# Refining a minibinder against a bacterial PIN domain protein

The target, a bacterial PIN domain-containing protein: MKLTLYLETSVVGAYLDNDDPFRRDLTLRWWEYDLGEYQPFVSPLVYHELEQLAEPYRSAYLNLIRPLPQLPLRDEATMLAAGYVGSGIFQRRFLADAFHVALASVHNIDFFVTWNFGHIASIHRQARVRRFNLISGFPCPIIVTPEFLVMTGI

The starting binder, 73 residues long: MDEDREDREDREDDDEFLEEVRPLLRVLAGLDVELAFPFIKAILNLLSTPAARRRFADIVLEVLEEERERARR

This is the structural model for those sequences.
Amino acid sequence: MKLTLYLETSVVGAYLDNDDPFRRDLTLRWWEYDLGEYQPFVSPLVYHELEQLAEPYRSAYLNLIRPLPQLPLRDEATMLAAGYVGSGIFQRRFLADAFHVALASVHNIDFFVTWNFGHIASIHRQARVRRFNLISGFPCPIIVTPEFLVMTGI
Amino acid sequence: MDEDREDREDREDDDEFLEEVRPLLRVLAGLDVELAFPFIKAILNLLSTPAARRRFADIVLEVLEEERERARR
Repeated sequence: MKLTLYLETSVVGAYLDNDDPFRRDLTLRWWEYDLGEYQPFVSPLVYHELEQLAEPYRSAYLNLIRPLPQLPLRDEATMLAAGYVGSGIFQRRFLADAFHVALASVHNIDFFVTWNFGHIASIHRQARVRRFNLISGFPCPIIVTPEFLVMTGI
Repeated sequence: MDEDREDREDREDDDEFLEEVRPLLRVLAGLDVELAFPFIKAILNLLSTPAARRRFADIVLEVLEEERERARR
């Protein structure tokens, strides 16, 4: 069975991001050559965030992700995201990021893929998310960047 | 004096949070209004002041009315 991925919005956004050509080129190559080895998912949250972009970027990104299945939103993800905020694992201004992580958790996703490693995926925050998920009865994805997946060949 | 600064800082934090909440509520209510109700309850539990809860109630009414009008079209 293929390992499952959740593609958080920053990964999709990097695909055409000419302001960060290193990240763009790595994301592009990873997407085109490696993504097929996995079962990738997005979500209505990713769609909503991309829908806020101006044209022509909005249409280009939405077309890019159209073939990918979406994780349905669930009440359990809402409760878990609220728990992350209420316990201080995520500051309240990062509720959407908490929701992304919670959604991947309740769907038993293997890898949460993001470029926002510094404030979603610091080692200290990942440890607290993993502990909170365990206590709450949910699995926990491994949070990584596209670069990490390329470098390790996982 | 310190109460006034603390109240202002709490209000600013609540306002910032509620602006994060608004688009998420729209996503949930737009997909299925039944998904919105557990979210509304969870957000109320994260808000500590009557003023913040009142501002949130206004957001809820606005978003649910938007979705009711969209569904009629």

The target's site combined hydrophobic residues, including Leu45, Leu73, Val85, Leu95 and Phe99, with polar ones such as His48, Asp75, Arg92 and Arg93. The binder laid two helices across it, the first reaching His48 and the loop bearing Arg92, the second running past Asp75 toward Val85.

All structures and binding outcomes here were predicted, with no experiment behind them. Replaced residues always belong to the binder, and the residues they touch to the target.

## Trial 1

The first helix received leucine in place of Pro23, which lay against His48, and alanine in place of Leu31, which touched Pro44 and Leu73. Here is what the pair did to predicted affinity: it raised it greatly.

Leu23 reached both Leu45 and His48, and the binder's Leu24 and Val27 also met Leu45, while Ala31 only grazed Leu73. Removing a proline may have steadied the helix as leucine added hydrophobic cover, though neither replacement was tested alone. Both were carried forward.

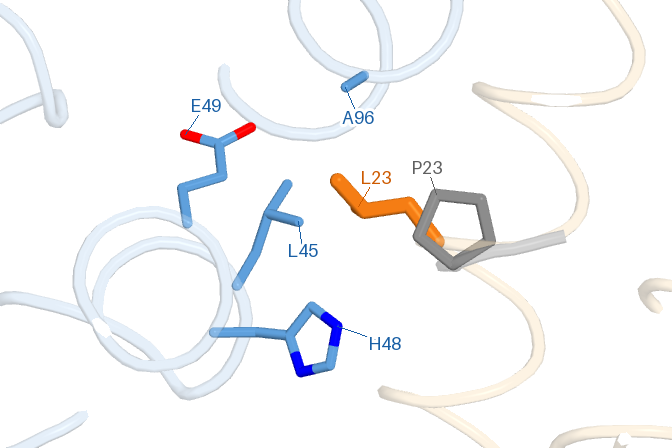
Leucine in place of Pro23 near Leu45 and His48, with the old side chain gray, the new one orange and target residues blue. In every panel, a dashed line is a polar contact in that particular model; only those that persist from model to model count as bonds in the text.

## Trial 2

Tyrosine went in place of both Phe17, which rested on Arg92 and Leu95, and Leu35, which touched Leu73 and Arg74. This was a large predicted loss for binding against the best design so far.

Tyr17 kept the same partners, while Tyr35 left Arg74 and hydrogen-bonded to the Leu73 backbone. The contacts hardly explained so steep a fall.

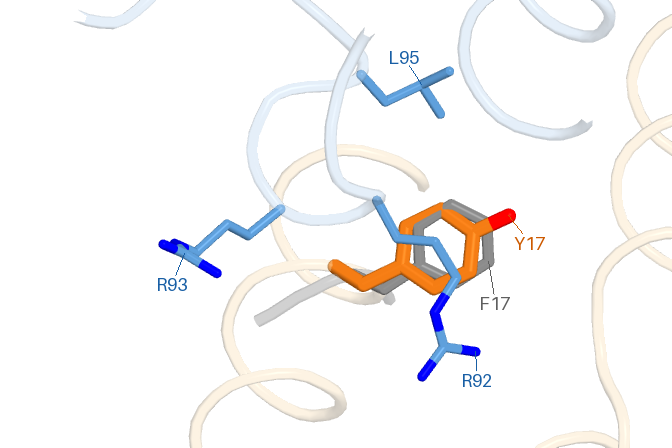
Tyrosine in place of Phe17, beside Arg92, Arg93 and Leu95.

## Trial 3

This trial put glutamate in place of Arg26, which grazed His48, and methionine in place of Ile43, which scarcely reached Leu95. The variant was predicted to bind the target better.

Glu26 hydrogen-bonded to His48, and Met43 settled against Leu95. A carboxylate suits a histidine donor, and methionine reaches farther than isoleucine, so either could have helped. Both joined the best design so far.

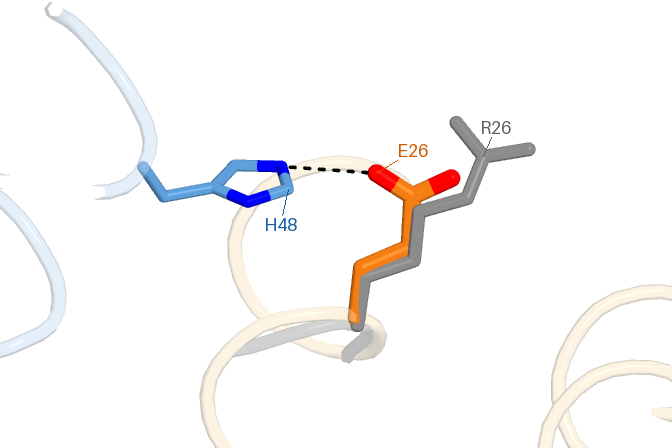
Glutamate in place of Arg26, beside His48.

## Trial 4

Tryptophan went in place of Phe17, against Arg92 and Leu95, and glutamate in place of Ser48, a loop residue without a steady contact. So edited, the binder was expected to bind less strongly.

Trp17 kept both partners, but Arg92 lost its salt bridge to the binder's Asp13 and its hydrogen bond to the binder's Leu46 backbone. Glu48 found no lasting partner. The larger ring may have disturbed the arginine.

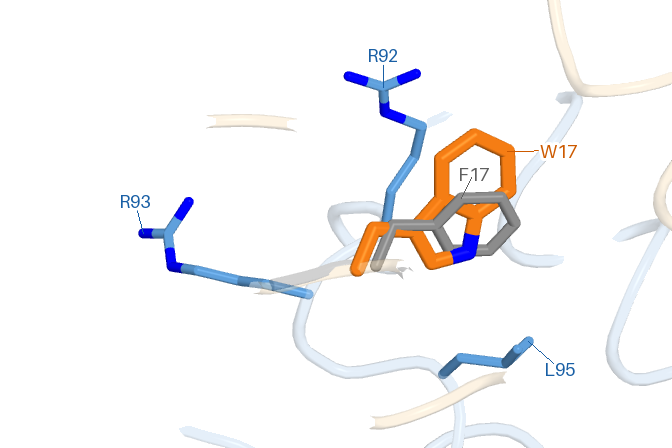
Tryptophan in place of Phe17, near Arg92, Arg93 and Leu95.

## Trial 5

Serine in place of Leu35, which lay on Leu73 and Arg74, accompanied glutamate in place of the unengaged Ser48. With these applied, predicted binding went down.

Ser35 merely brushed Asp75, and Glu48 remained free. Serine was probably too small and polar to cover Leu73.

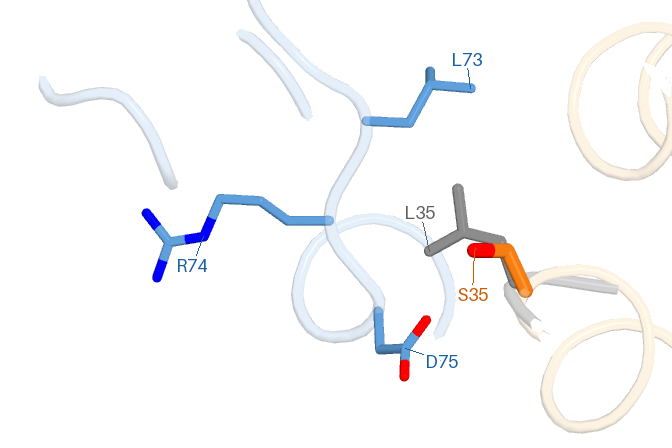
Serine in place of Leu35, near Leu73, Arg74 and Asp75.

## Trial 6

Alanine went in place of Glu16, which touched Arg93, and arginine in place of Pro38, which touched Asp75. The computed effect, judged against the best design so far, was about neutral.

Ala16 still met Arg93, and Arg38 formed a salt bridge with Asp75. Exposed charge pairs compete with water, which may explain the lack of gain. Neither replacement was kept.

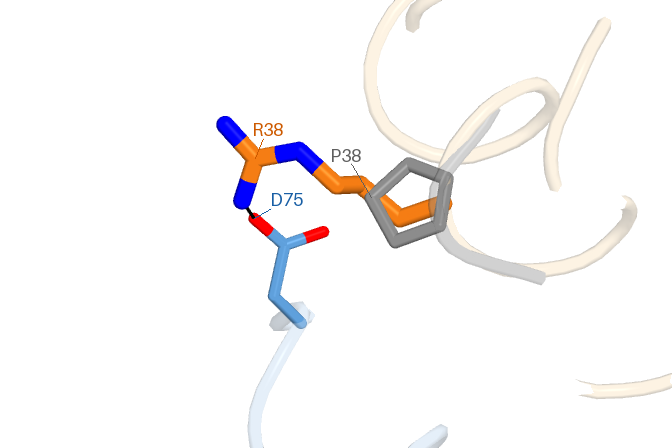
Arginine in place of Pro38, beside Asp75.

## Trial 7

Arginine in place of Pro38, next to Asp75, was paired with phenylalanine in place of Leu46, which touched Val85 and bonded through its backbone to Arg92. Together they left predicted affinity roughly unchanged.

Arg38 again paired with Asp75, and Phe46 additionally covered Ala82 and Gly86. However, the binder's Phe17 and Glu20 slipped off Leu95, perhaps offsetting those additions.

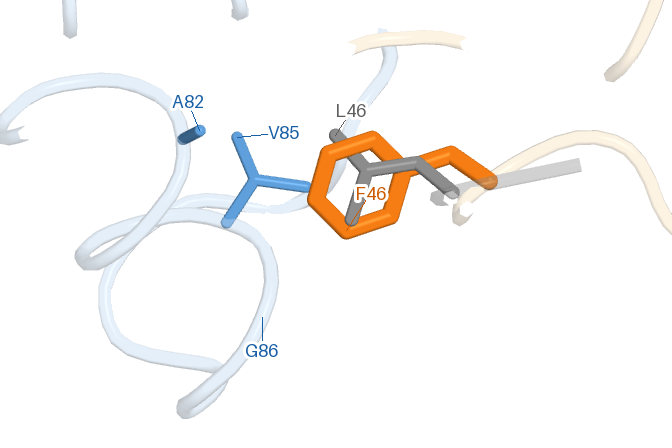
Phenylalanine in place of Leu46, near Ala82, Val85 and Gly86.

## Trial 8

Glutamine went in place of Asp10 and glutamate in place of Ser48, neither of which had a stable contact. The pair was essentially binding-neutral in the prediction.

Gln10 only skimmed Arg92, and Glu48 stayed unengaged. Its apparent harmlessness here pointed to Trp17 and Ser35 as the likelier causes of the losses in trials 4 and 5.

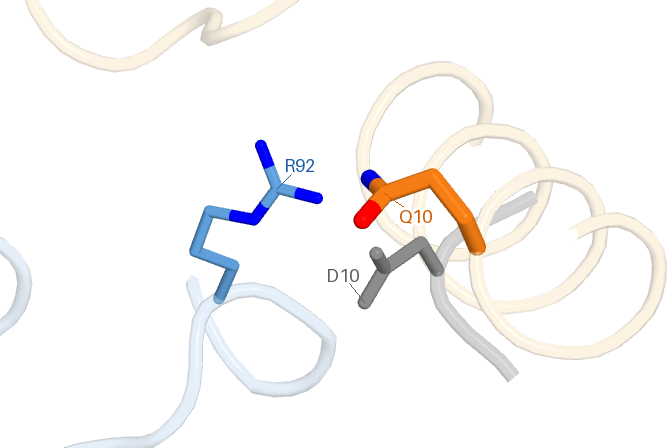
Glutamine in place of Asp10, near Arg92.

## Trial 9

The binder took isoleucine in place of Phe17, which spanned Arg92 and Leu95, and serine in place of Ala31, which grazed Leu73. This variant was modelled as binding worse.

Ser31 behaved much like alanine, but Ile17 lost Leu95, and Arg92 lost its bonds to the binder's Asp13 and Leu46. A branched side chain may support the arginine less well than a flat ring.

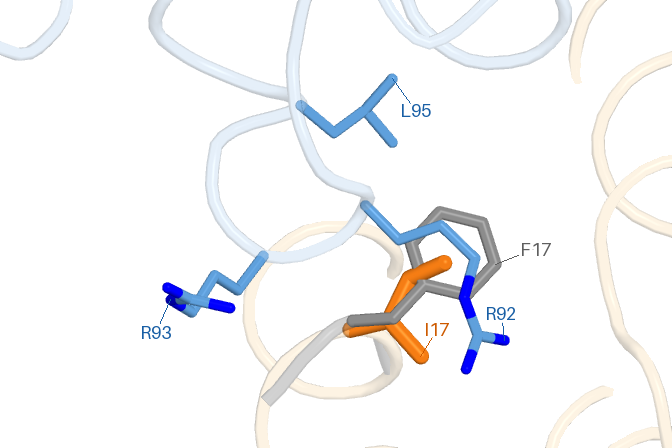
Isoleucine in place of Phe17, near Arg92, Arg93 and Leu95.

## Trial 10

Glutamate went in place of Asp13, a salt-bridge partner of Arg92, and serine in place of Leu28, which rested on Leu73. With these replacements, the binder was expected to bind far less strongly.

No reliable bound arrangement emerged, so new contacts could not be read. Since Glu13 preserved the charge, losing the hydrophobic Leu28 seemed the likelier cause.

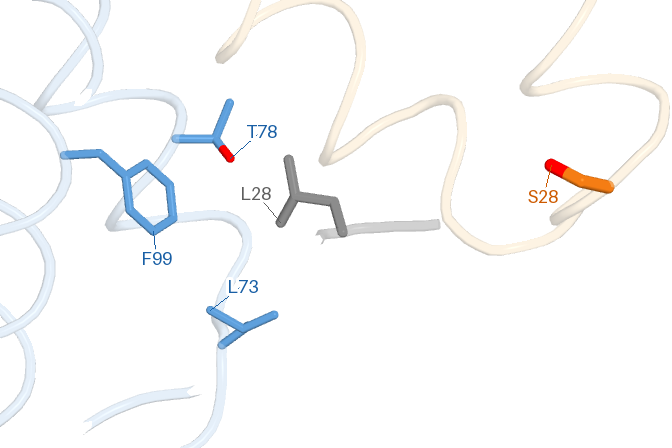
Serine in place of Leu28, laid onto the earlier design's pose near Leu73, Thr78 and Phe99.

## Trial 11

Isoleucine went in place of both Leu35, on Leu73 and Arg74, and Met43, on Leu95. When the two were applied, predicted binding fell sharply.

Ile35 traded Arg74 for Asp75, while Ile43 hardly reached Leu95. This reversal of a trial 3 replacement suggested that methionine's length mattered, although Ile35 may have shared the blame.

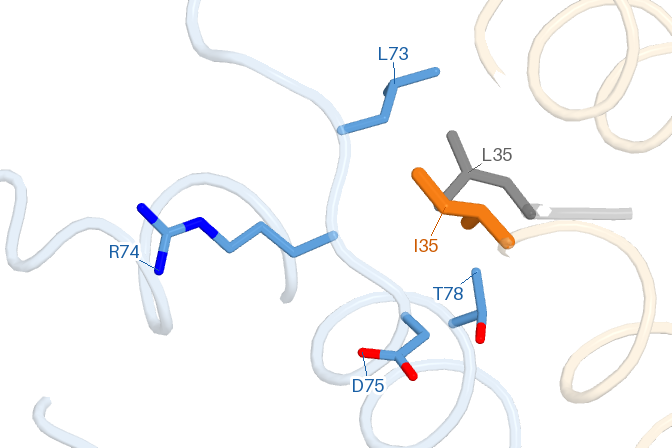
Isoleucine in place of Leu35, near Leu73, Arg74, Asp75 and Thr78.

## Trial 12

Aspartate went in place of Glu20, which touched Arg93 and Leu95 and hydrogen-bonded to the Leu95 and Ala96 backbone. Alanine went in place of Val27, which met Pro44, Leu45, His48 and Leu73. The effect on predicted binding was about neutral.

Asp20 preserved the backbone bonds, and Ala27 still touched Leu45 and His48. Those retained contacts may have been enough, but the best design so far stayed unchanged.

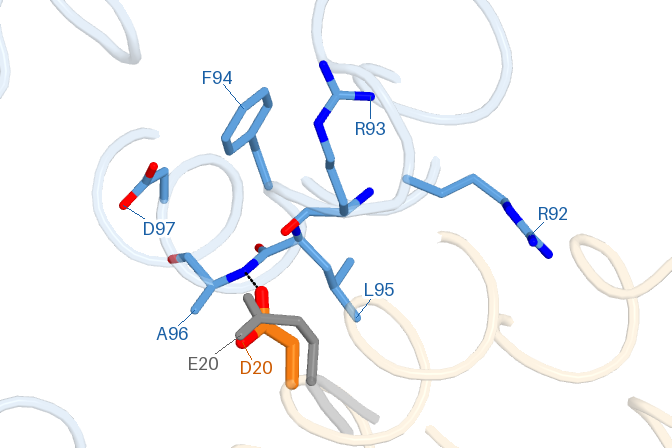
Aspartate in place of Glu20, beside the target stretch from Arg92 to Asp97.

## Trial 13

Phenylalanine in place of Leu46, on Val85 and backbone-bonded to Arg92, came with alanine in place of Leu47, a loop residue skimming Arg92. This kept computed affinity about where it was.

Phe46 again added Ala82 and Gly86 while the binder's Phe17 left Leu95, and Ala47 remained marginal. As in trial 7, the ring seemed to exchange one contact for another.

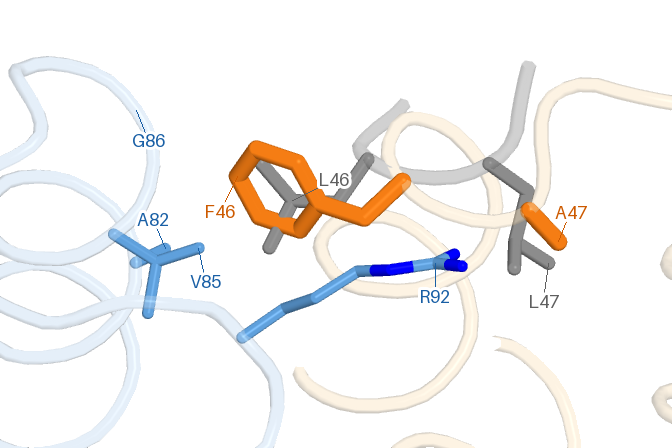
Phenylalanine in place of Leu46 and alanine in place of Leu47, near Ala82, Val85, Gly86 and Arg92.

## Trial 14

Glutamate went in place of Leu23, on Leu45 and His48, and alanine in place of Leu24, on Leu45, Leu95 and Phe99. This was a predicted loss for binding.

Glu23 hydrogen-bonded to His48, but the binder's Glu26 lost its own bond there, and Ala24 retained only Phe99. Both positions gave up Leu45, probably weakening the hydrophobic center of the interface.

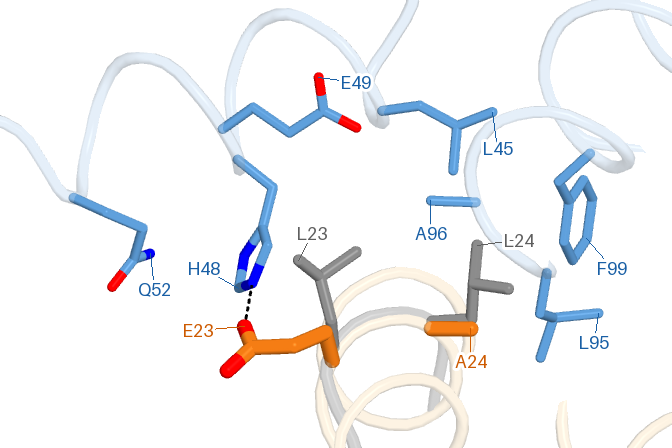
Glutamate in place of Leu23 and alanine in place of Leu24, near Leu45, His48, Leu95 and Phe99.

## Trial 15

Isoleucine in place of Leu35, on Leu73 and Arg74, was combined with asparagine in place of Ala42, which brushed Thr78 and Ala82. The variant was predicted to bind worse.

Ile35 kept both partners, and Asn42 hydrogen-bonded to Thr78 and touched Ala82, so the contacts did not explain the decline. Both new residues favor helices less than those they replaced, which may have contributed.

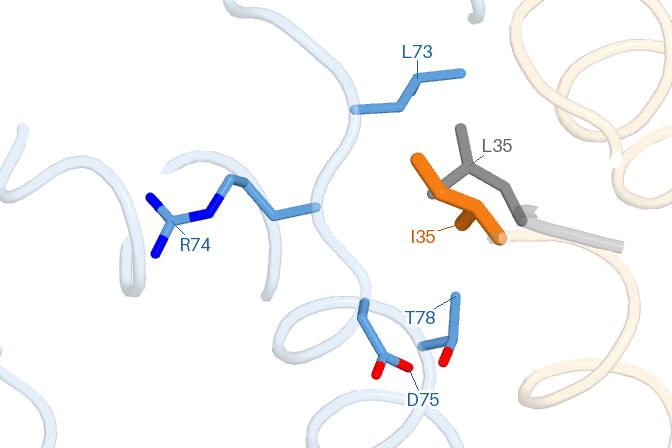
Isoleucine in place of Leu35, with Leu73, Arg74, Asp75 and Thr78 alongside.

## Trial 16

Serine went in place of Phe17, against Arg92 and Leu95, and leucine in place of Val21, which grazed Leu95. Edited this way, the binder was expected to bind much less strongly.

Ser17 hydrogen-bonded to Arg92 but lost the ring's packing, and Leu21 still scarcely reached Leu95. The polar bond apparently could not substitute for a broad hydrophobic surface.

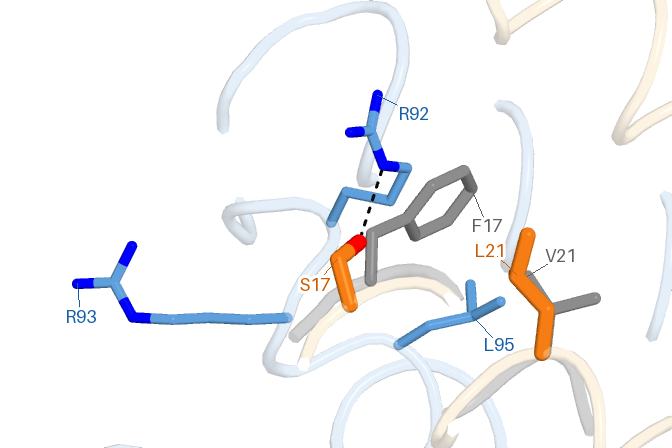
Serine in place of Phe17 and leucine in place of Val21, near Arg92, Arg93 and Leu95.

## Trial 17

This trial placed glutamate in place of Asp14, salt-bridged to Arg92, and arginine in place of Glu16, against Arg93. With both applied, predicted binding stayed roughly flat.

Glu14 lost the bridge, and Arg16 still touched Arg93 despite their like charges. These positions probably lay on a forgiving, solvent-exposed rim.

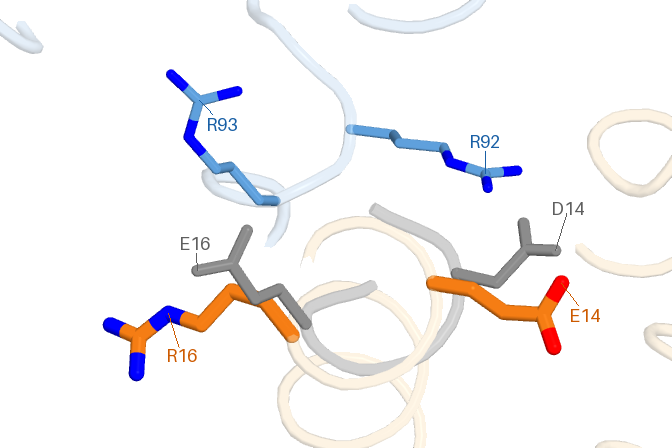
Glutamate in place of Asp14 and arginine in place of Glu16, near Arg92 and Arg93.

## Trial 18

Aspartate went in place of Phe17, on Arg92 and Leu95, and phenylalanine in place of Leu24, on Leu45, Leu95 and Phe99. The computed effect on binding was a large reduction.

The binder could not be placed with confidence. A charge beside Leu95, crowding at position 24, or both might have been responsible.

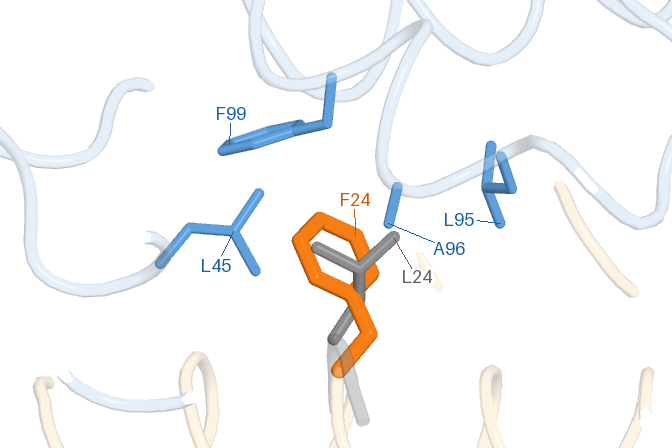
Phenylalanine in place of Leu24, near Leu45, Leu95, Ala96 and Phe99.

## Trial 19

Arginine in place of Glu16, next to Arg93, accompanied leucine in place of Phe39, which touched Thr78 and Leu95. The pair lowered predicted affinity.

Arg16 stayed on Arg93, but Leu39 kept only Thr78, and the binder's Glu20 and Met43 also left Leu95. Since Arg16 had been tolerated in trial 17, the missing ring was the likelier cause.

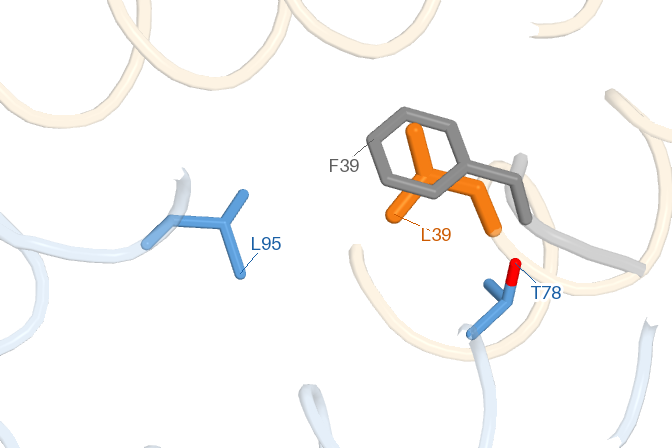
Leucine in place of Phe39, near Thr78 and Leu95.

## The resulting design

The best design overall came from trial 3 and carried Leu23, Glu26, Ala31 and Met43. It was predicted to bind far better than the starting binder, with a confidently modelled interface.

Its sequence: MDEDREDREDREDDDEFLEEVRLLLEVLAGADVELAFPFIKAMLNLLSTPAARRRFADIVLEVLEEERERARR

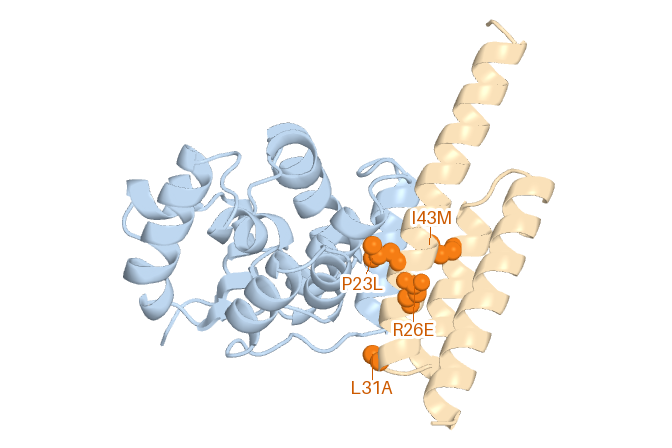
The final complex, with the target pale blue, the binder pale orange and side chains that differ from the start as orange spheres.

## What this target wants

The predictions favored hydrophobic cover over the target's Leu45, Leu73 and Leu95. On the binder, that meant phenylalanine at 17 and 39, leucine at 23, 24, 28 and 35, and methionine at 43. Because replacements came in pairs, each preference is an inference.

Polar support came from the binder's Glu26 beside His48 and an acidic side chain at 20 bonding to the Leu95 and Ala96 backbone. Binder positions 10, 14, 16, 27, 38 and 46 to 48 appeared more tolerant, and neither a salt bridge to Asp75 nor a larger ring at 46 brought a predicted gain.

The predictions argued against replacing the binder's Phe17 or Leu35, since every variant that did so fared worse. They also disfavored shrinking the hydrophobic side chains at the center, or trading their packing for a hydrogen bond.